# A nanobody interface with an SRPBCC family protein

The target was an SRPBCC family protein from Actinomycetota: MKQVQKHSTVEVEVDAVPEAVWAVVADVTRVGEWSHECRSVEWLAGADGAQGARPGARFRGRNRASIWTWSRTSEVLQADAPRTLVWRTLPTRLFPDSTEWRIELEPSGTGTRIRQSFHVVRAPWLLDRLYARLIPSHQDRDARLVEDLRRIGEVARSAVST

The starting binder was a nanobody, numbered here sequentially rather than by an antibody scheme: EVQLVESGGGLVQAGGSLRLSCVASGITGRSITMAWYRQPPGNERDWVATILFGFTLYADSVKGRFTVSRDNAKNTLYLQMNSLEPEDTATYYCWDEYYDIWGQGTLVTVSS

Co-folded model of the target and the binder:
């Protein structure tokens, strides 16, 4: 029946240089400025949040969709400024699913092409069906992700102008 | 400010029943996951029961005797405790996964 979307890629052109876009996306504590779902993020103590995004750094995101709220811990897998950021949600006994997320930046004219992709690494059958039913946005994220990328561009452009 | 407040604890004889309540205030959404824990005197905090969406999970020691539920309209998590035993004596705590917060606890004492 209904299930969560297992993978996708979306792409947007924004009017900000790659370094300005990177400053927004790699500072995960700024996620609430642009994400449709993630309200806030904090670096975890073992990740040494003062050093920011680097492989092995962990962070907790607090999310909302519809009436539901939840949190997930993620680990940075790759952080190659200003081009590539990769992270993966960590499975737990309560949330045994896992998704890998990727943001890639390329210069494009005077701005940046942002590509965001994800793929579900693990999705236990019962939780997959439950999430799909109760959080319908997880059945098809594409439009919301495109909106997120556009907001990233706006935030990045505003930071430069101030 | 987000707060969890437990209530309904007290002194009860073995074989008795109690219903604990945990009222969440200062929230605007509904956490997918909430749980009950308990801390017996002089011991560590032990997991009792979890609700995840509508699924319920229980520690083996309480299966068949305890029931966790919630009333979404009242932002309240419940723990119905039946057939209480002296080993159930503990301070019971409510936990909200999204906020990662605990209530102050409510003491349950089961006399033999």
């Amino acid at each position: 029946m209904k299930q969560v979307q297992k993978h996708s890629t979306v792409e947007v052109e924004v009017d900000a240089v790659p370094e300005a876009v990177w400053a927004v996306v790699a500072d995960v504590t700024r996620v609430g400025e642009w994400s449709h779902e993630c309200r806030s993020v904090e670096w975890l103590a073992g990740a040494d949040g003062a050093q920011g995004a680097r492989p092995g750094a962990r962070f907790r995101g607090r999310n909302r969709a519809s009436i539901w709220t939840w949190s997930r811990t993620s680990e940075v897998l790759q952080a190659d400024a200003p081009r590539t950021l990769v992270w993966r949600t960590l499975p737990t006994r309560l949330f045994p699913d896992s998704t890998e997320w990727r943001i890639e930046l390329e210069p494009s004219g005077t701005g940046t092409r942002i590509r965001q992709s994800f793929h579900v690494v693990r999705a236990p059958w019962l939780l997959d069906r439950l999430y799909a039913r109760l959080i319908p946005s997880h059945q098809d994220r594409d439009a919301r992700l495109v909106e997120d990328l556009r907001r990233i561009g706006e935030v990045a452009r505003s930071a430069v102008s101030t | 400010e987000v707060q969890l407040v437990e209530s309904g604890g007290g002194l009860v004889q073995a074989g008795g029943s109690l219903r604990l309540s945990c009222v969440a205030s200062g929230i605007t959404g509904r956490s997918i996951t909430m749980a009950w824990y308990r801390q017996p005197p002089g011991n560590e905090r032990d997991w009792v029961a979890t609700i995840l969406f509508g699924f319920t999970l229980y520690a083996d020691s309480v299966k068949g005797r305890f029931t966790v539920s919630r009333d979404n309209a009242k932002n309240t998590l419940y723990l119905q405790m039946n057939s209480l035993e002296p080993e159930d004596t503990a301070t019971y705590y409510c936990w909200d996964e999204y906020y990662d917060i605990w209530g102050q606890g409510t003491l349950v004492t089961v006399s033999s």

Let's begin with the site. The target offered a strand from Trp68 to Ser71, with Arg60, Arg62 and Arg64 nearby. Its loop residues Leu94 and Phe95 and a helix around Leu130 supplied hydrophobic surface. The binder's CDR1 paired with the strand, CDR2 reached the helix, and CDR3 met Ser71, Arg60 and Arg62.

All the structures and effects here came from comparing computed models, and none was measured. Each mutant was made from the best design up to that point, which I'll call the template, and judged against it.

## The strand and its neighboring arginines

Gly29Met + Glu97Ser was predicted to be severely damaging. In the template, Gly29 only grazed the target, whereas Glu97 hydrogen-bonded to the backbone and side chain of target Ser71. Serine may have been too short to do that, but the mutant could not be placed reliably, and neither replacement can be blamed alone.

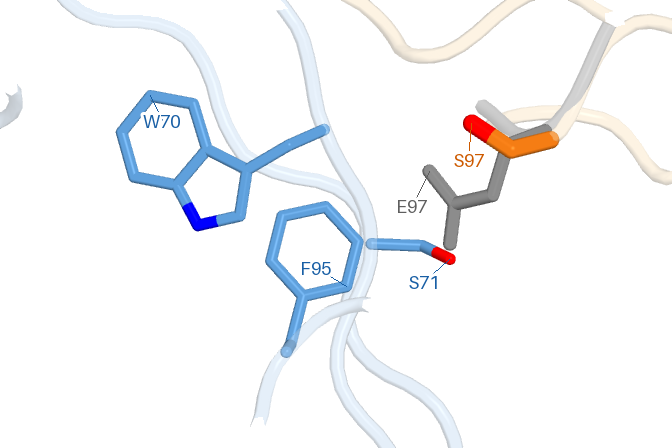
Glu97Ser is laid onto the template's pose near target Trp70, Ser71 and Phe95, with the old side chain gray, the new one orange and target residues blue. Here and below, any dashes link polar atoms that lie close in one sampled model; the text goes by what most predictions agree on, which may be fewer bonds.

Predicted affinity was also far lower for Glu97Leu + Tyr98Gln. Leucine could not supply glutamate's side-chain hydrogen bonds, and glutamine lacked the ring that had rested against target Arg62, Thr69 and Trp70. Either loss might have mattered, though the model gave no trustworthy arrangement to inspect.

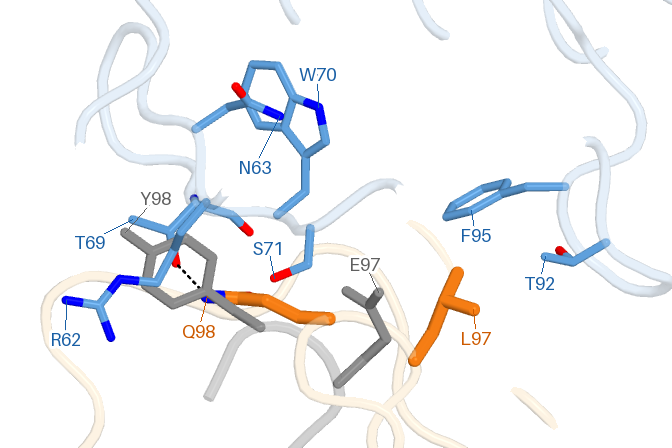
Glu97Leu + Tyr98Gln is shown with target Arg62, Thr69, Trp70, Ser71 and Phe95.

Tyr98Asn alone was computed to be unfavorable. Asparagine stayed against target Thr69 and Trp70, and the residue formed hydrogen bonds with Arg60, Thr69 and Ser71. However, it lost target Arg62, and binder Thr28 lost its bond to target Arg64. Apparently, new polar contacts could not make up for the ring's broad packing.

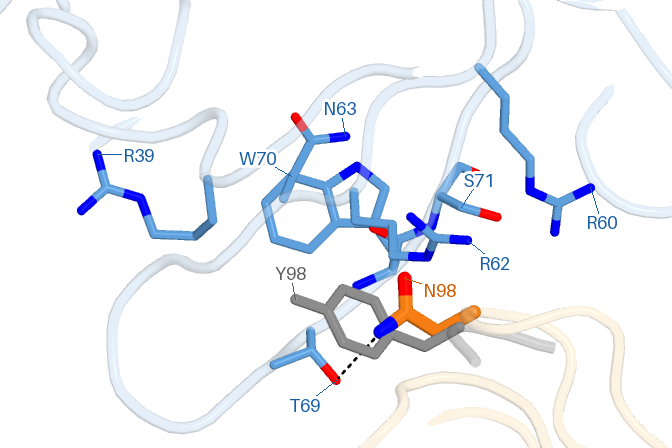
Tyr98Asn sits among target Arg60, Arg62, Thr69, Trp70 and Ser71.

## The helix face

Phe53Leu, in CDR2, was predicted to diminish binding. Phenylalanine had nestled among target Trp68, Leu130, Tyr131, Leu134 and Ile135, and leucine no longer reached Ile135. Elsewhere, binder Leu52 gained target Phe95, while binder Trp95 left target Leu94. The smaller side chain probably filled this hydrophobic patch less well.

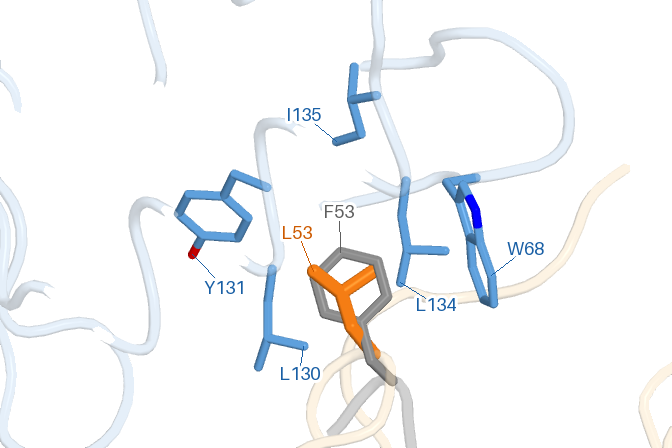
Phe53Leu faces target Trp68, Leu130, Tyr131, Leu134 and Ile135.

## CDR1 and CDR3 along the strand

Gly29Met + Arg30Met was predicted to be harmful. Met29 added packing against target Arg64 and Ile67 through Thr69, and Met30 kept arginine's contacts. Yet binder Thr28 and Ser31 lost backbone hydrogen bonds to target Arg64 and Thr69, respectively. Giving up a flexible glycine may have disturbed the loop, although this pair did not isolate that effect.

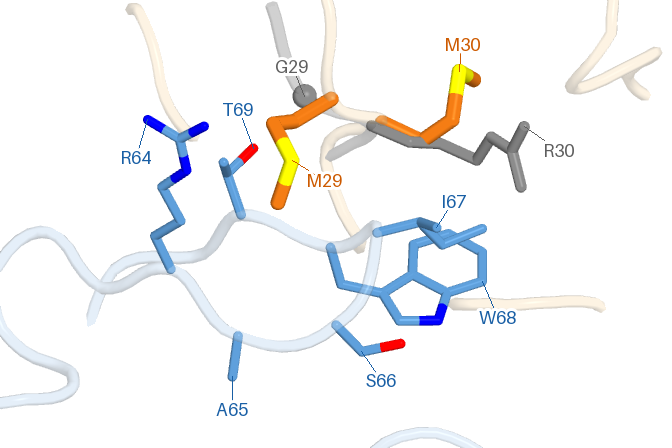
Gly29Met + Arg30Met lies beside the target stretch from Arg64 to Thr69.

With Tyr98Trp + Asp100Asn, predicted affinity was much lower. The pair enlarged the ring that had lain against target Arg62, Thr69 and Trp70, and removed the charge that had paired with target Arg60. No dependable binding geometry emerged, so the cause remained uncertain.

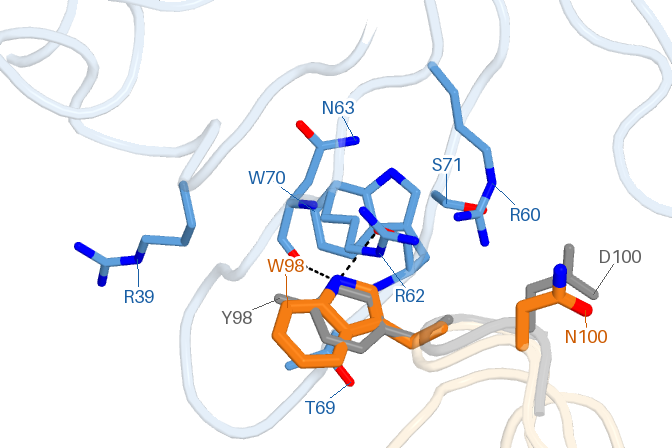
Tyr98Trp + Asp100Asn appears with target Arg60, Arg62, Thr69 and Trp70.

Arg30Val was predicted to be advantageous, and this mutant became the template. Like arginine, valine leaned on target Trp68 and paired through its backbone with Ile67 and Thr69. Those unchanged contacts did not explain the gain. Possibly a beta-branched residue suited the strand-like backbone, or shedding a positive charge helped near an arginine-rich surface.

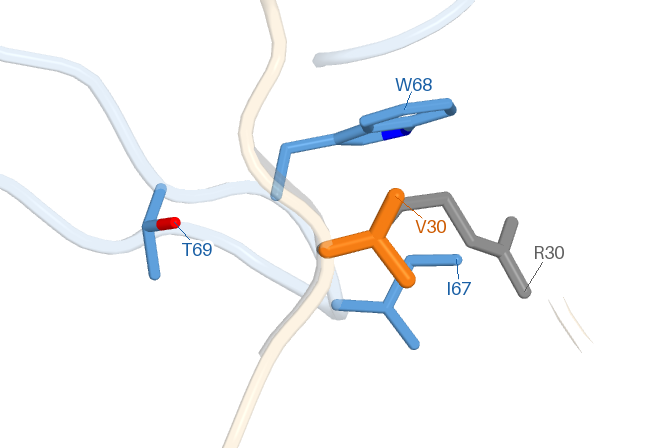
Arg30Val is drawn beside target Ile67, Trp68 and Thr69.

Glu97Gln was predicted to boost binding and was carried forward too. Glutamine preserved the hydrogen bonds to target Ser71, added one through its own backbone, and packed against target Phe95. An amide has glutamate's reach but can donate as well as accept hydrogen bonds, which may have suited this strand edge.

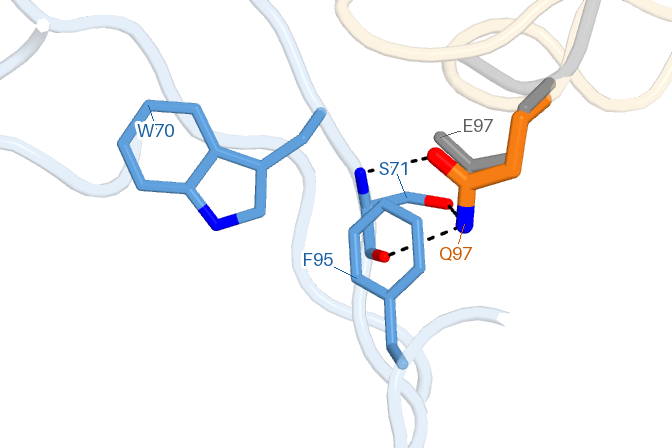
Glu97Gln is shown with target Trp70, Ser71 and Phe95.

## The hydrophobic patch and the adjoining strand

Leu52Phe + Asp100His was computed to be favorable, and both replacements entered the template. Leucine had touched target Phe95, while phenylalanine extended to Leu127 and Leu130 as well. Histidine exchanged the salt bridge with target Arg60 for packing against it. Wider hydrophobic coverage was a plausible benefit, but the credit belonged to the pair.

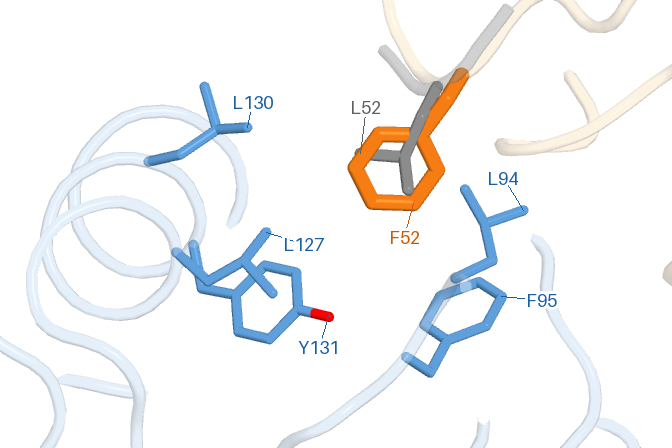
Leu52Phe appears among target Leu94, Phe95, Leu127, Leu130 and Tyr131.

Val30Leu was predicted to be highly damaging. Leucine retained the backbone bonds and the contact with target Trp68, and even added packing on target Ile67. The contacts offered no explanation for so large a drop.

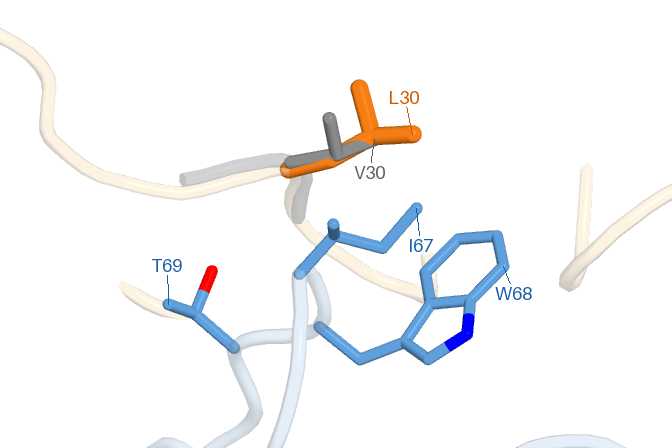
Val30Leu lies next to target Ile67, Trp68 and Thr69.

For Phe53Val, predicted affinity was far lower. The ring had bridged target Trp68 and the helix, but valine found no lasting contact. The binder shifted, and its Ser31, Phe52 and Tyr99 each lost an interaction. Together with the leucine result, this suggested that Phe53 anchored the binder's orientation.

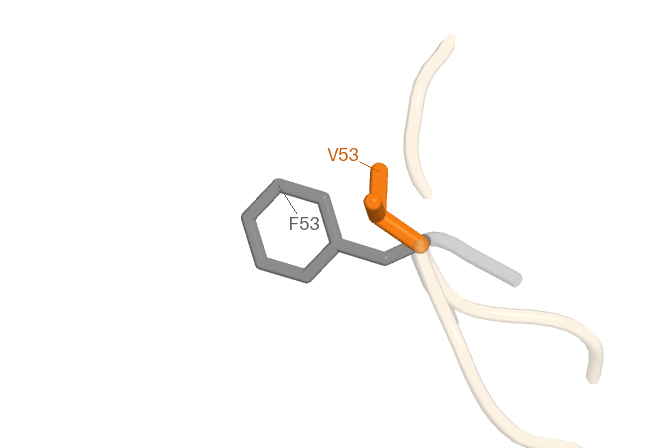
Phe53Val is shown with the old binder laid onto the new pose and no target residue near enough to draw.

Thr33Val + Gly54Phe was predicted to be helpful and became the new template. Threonine had only brushed target Leu94 and Phe95, whereas valine, with a methyl in place of the hydroxyl, settled against both. Phe54 reached target Trp68, where glycine had made no stable contact, and binder His100 gained a hydrogen bond to target Ser71. Either replacement could have helped by burying more nonpolar surface.

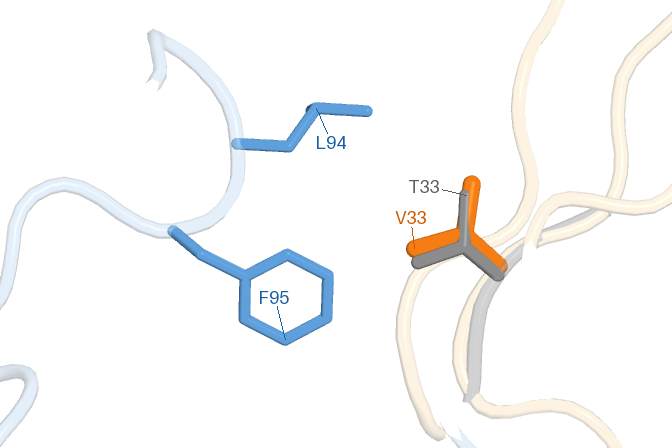
Thr33Val faces target Leu94 and Phe95.

## CDR1 beside the target's tryptophans

Ile32Asn was computed to be strongly unfavorable. The backbone still paired with target Thr69, and the side chain still met Trp70 and Phe95, but contact with Trp68 was gone. Binder Thr28, Ser31 and Tyr99 also lost hydrogen bonds. A polar amide was probably a poor match for these aromatic surroundings.

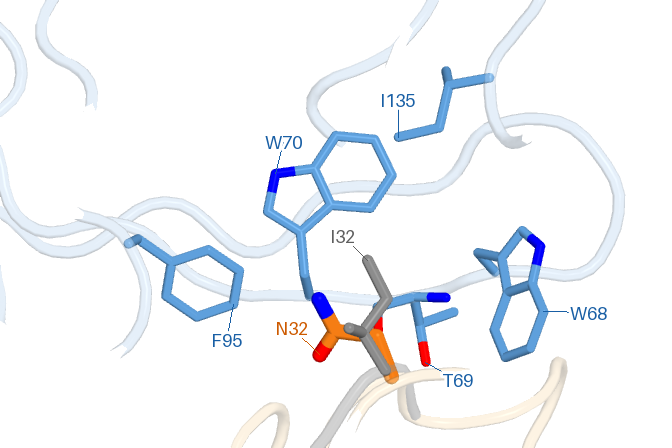
Ile32Asn sits among target Trp68, Thr69, Trp70, Phe95 and Ile135.

Val30Ile + His100Asp was predicted to be tolerated, with no clear change, so the template stayed as it was. Isoleucine kept valine's contacts and added target Ile67. Aspartate restored the salt bridge to target Arg60 but gave up histidine's bond to Ser71. Notice that isoleucine is beta-branched like valine, which might explain why it fared differently from leucine, though the paired replacements could also have offset each other.

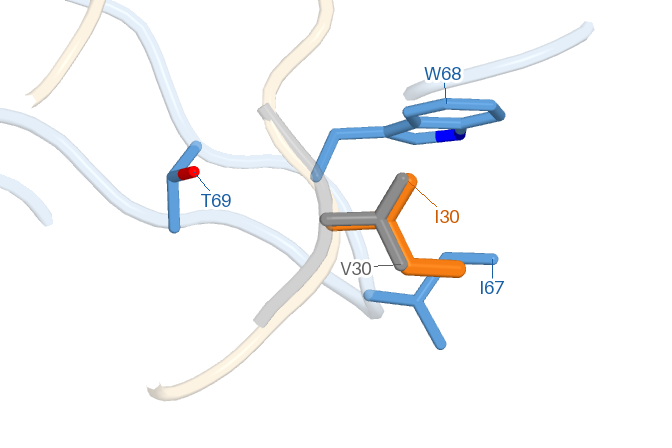
Val30Ile is drawn with target Ile67, Trp68 and Thr69.

Ile32Gly was predicted to diminish binding sharply. Glycine kept the backbone pairing with target Thr69 but lost all packing on Trp68, Trp70 and Phe95, and the binder's neighboring Ser31 and Val33 lost contacts too. As with asparagine, backbone pairing seemed insufficient without a hydrophobic side chain.

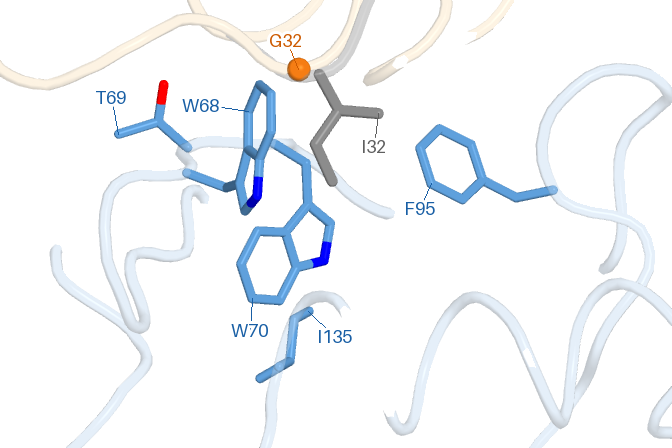
Ile32Gly appears beside target Trp68, Thr69, Trp70 and Phe95.

## The aromatic face of CDR2

Predicted affinity was lower for Phe53Tyr + Phe54Met. Tyr53 kept target Trp68 and Leu134 and picked up Leu130, but lost Tyr131 and Ile135. Met54 did not maintain the ring's contact with target Trp68. An awkwardly placed hydroxyl, the missing ring, or both could have been responsible.

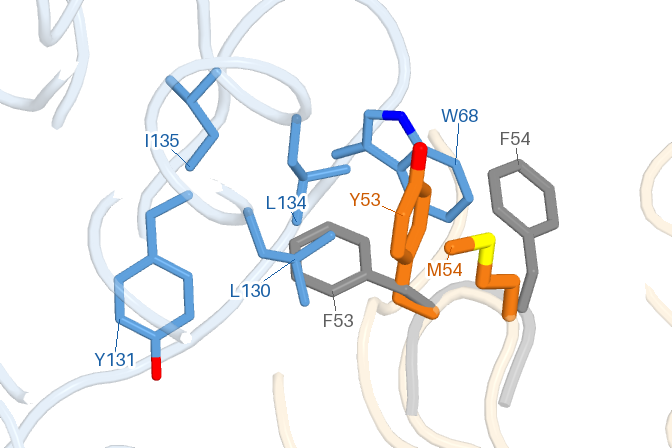
Phe53Tyr + Phe54Met is shown with target Trp68, Leu130, Tyr131, Leu134 and Ile135.

Phe52Tyr + Tyr99Asp was predicted to be harmless but no real improvement, and it was not kept. In this template, Phe52 lay against target Leu94 and Phe95. Tyrosine gave up Phe95 while hydrogen-bonding to target Tyr131 and the Leu94 backbone. Asp99 replaced a backbone bond to target Arg62 with a salt bridge, and binder Tyr98 lost its own bond to that arginine. The gains and losses may have canceled.

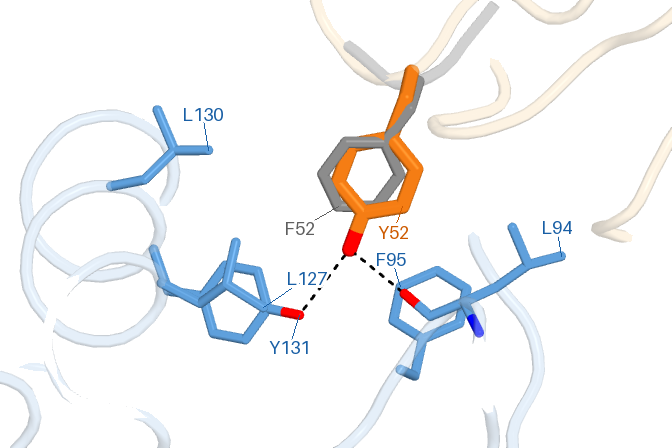
Phe52Tyr lies near target Leu94, Phe95, Leu127, Leu130 and Tyr131.

## The whole interface

The best design carried Arg30Val + Thr33Val + Leu52Phe + Gly54Phe + Glu97Gln + Asp100His. Its predicted affinity was far higher than the starting nanobody's, and its interface was modelled with confidence.

Its sequence was: EVQLVESGGGLVQAGGSLRLSCVASGITGVSIVMAWYRQPPGNERDWVATIFFFFTLYADSVKGRFTVSRDNAKNTLYLQMNSLEPEDTATYYCWDQYYHIWGQGTLVTVSS

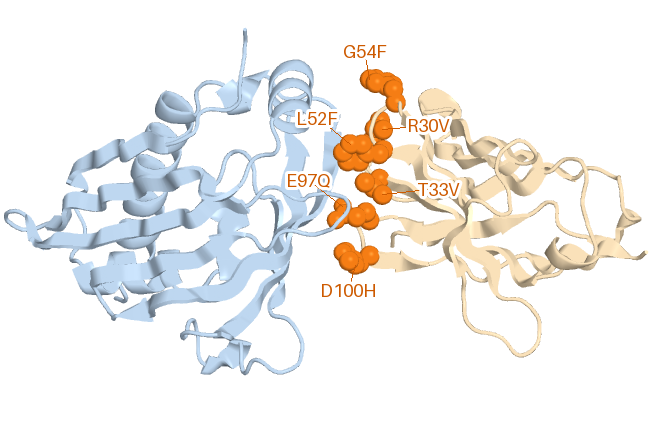
The final complex is shown with the target pale blue, the binder pale orange and the side chains that differ from the start as orange spheres.

So what did the predictions favor in a binder? In CDR1, they favored backbone pairing with target Ile67 and Thr69, supported by a beta-branched residue at position 30 and by hydrophobic Ile32 among the target's rings. In CDR2, they favored Phe53 spanning target Trp68 and the helix. Binder Val33, Phe52 and Phe54 extended the nonpolar contact over target Leu94, Phe95 and Trp68, though each arrived as part of a pair.

In CDR3, the models preferred the neutral amide of Gln97 at target Ser71 and the ring of Tyr98 across target Arg62, Thr69 and Trp70. Within paired replacements, there was room for tyrosine at binder position 52 and aspartate at 99 or 100.

The predictions argued against leucine at binder position 30, glycine or a polar amide at 32, and smaller aliphatic side chains at 53. Every mutant that replaced Gly29 or Tyr98 also fared worse, even when it made new contacts, although Gly29 was never changed alone.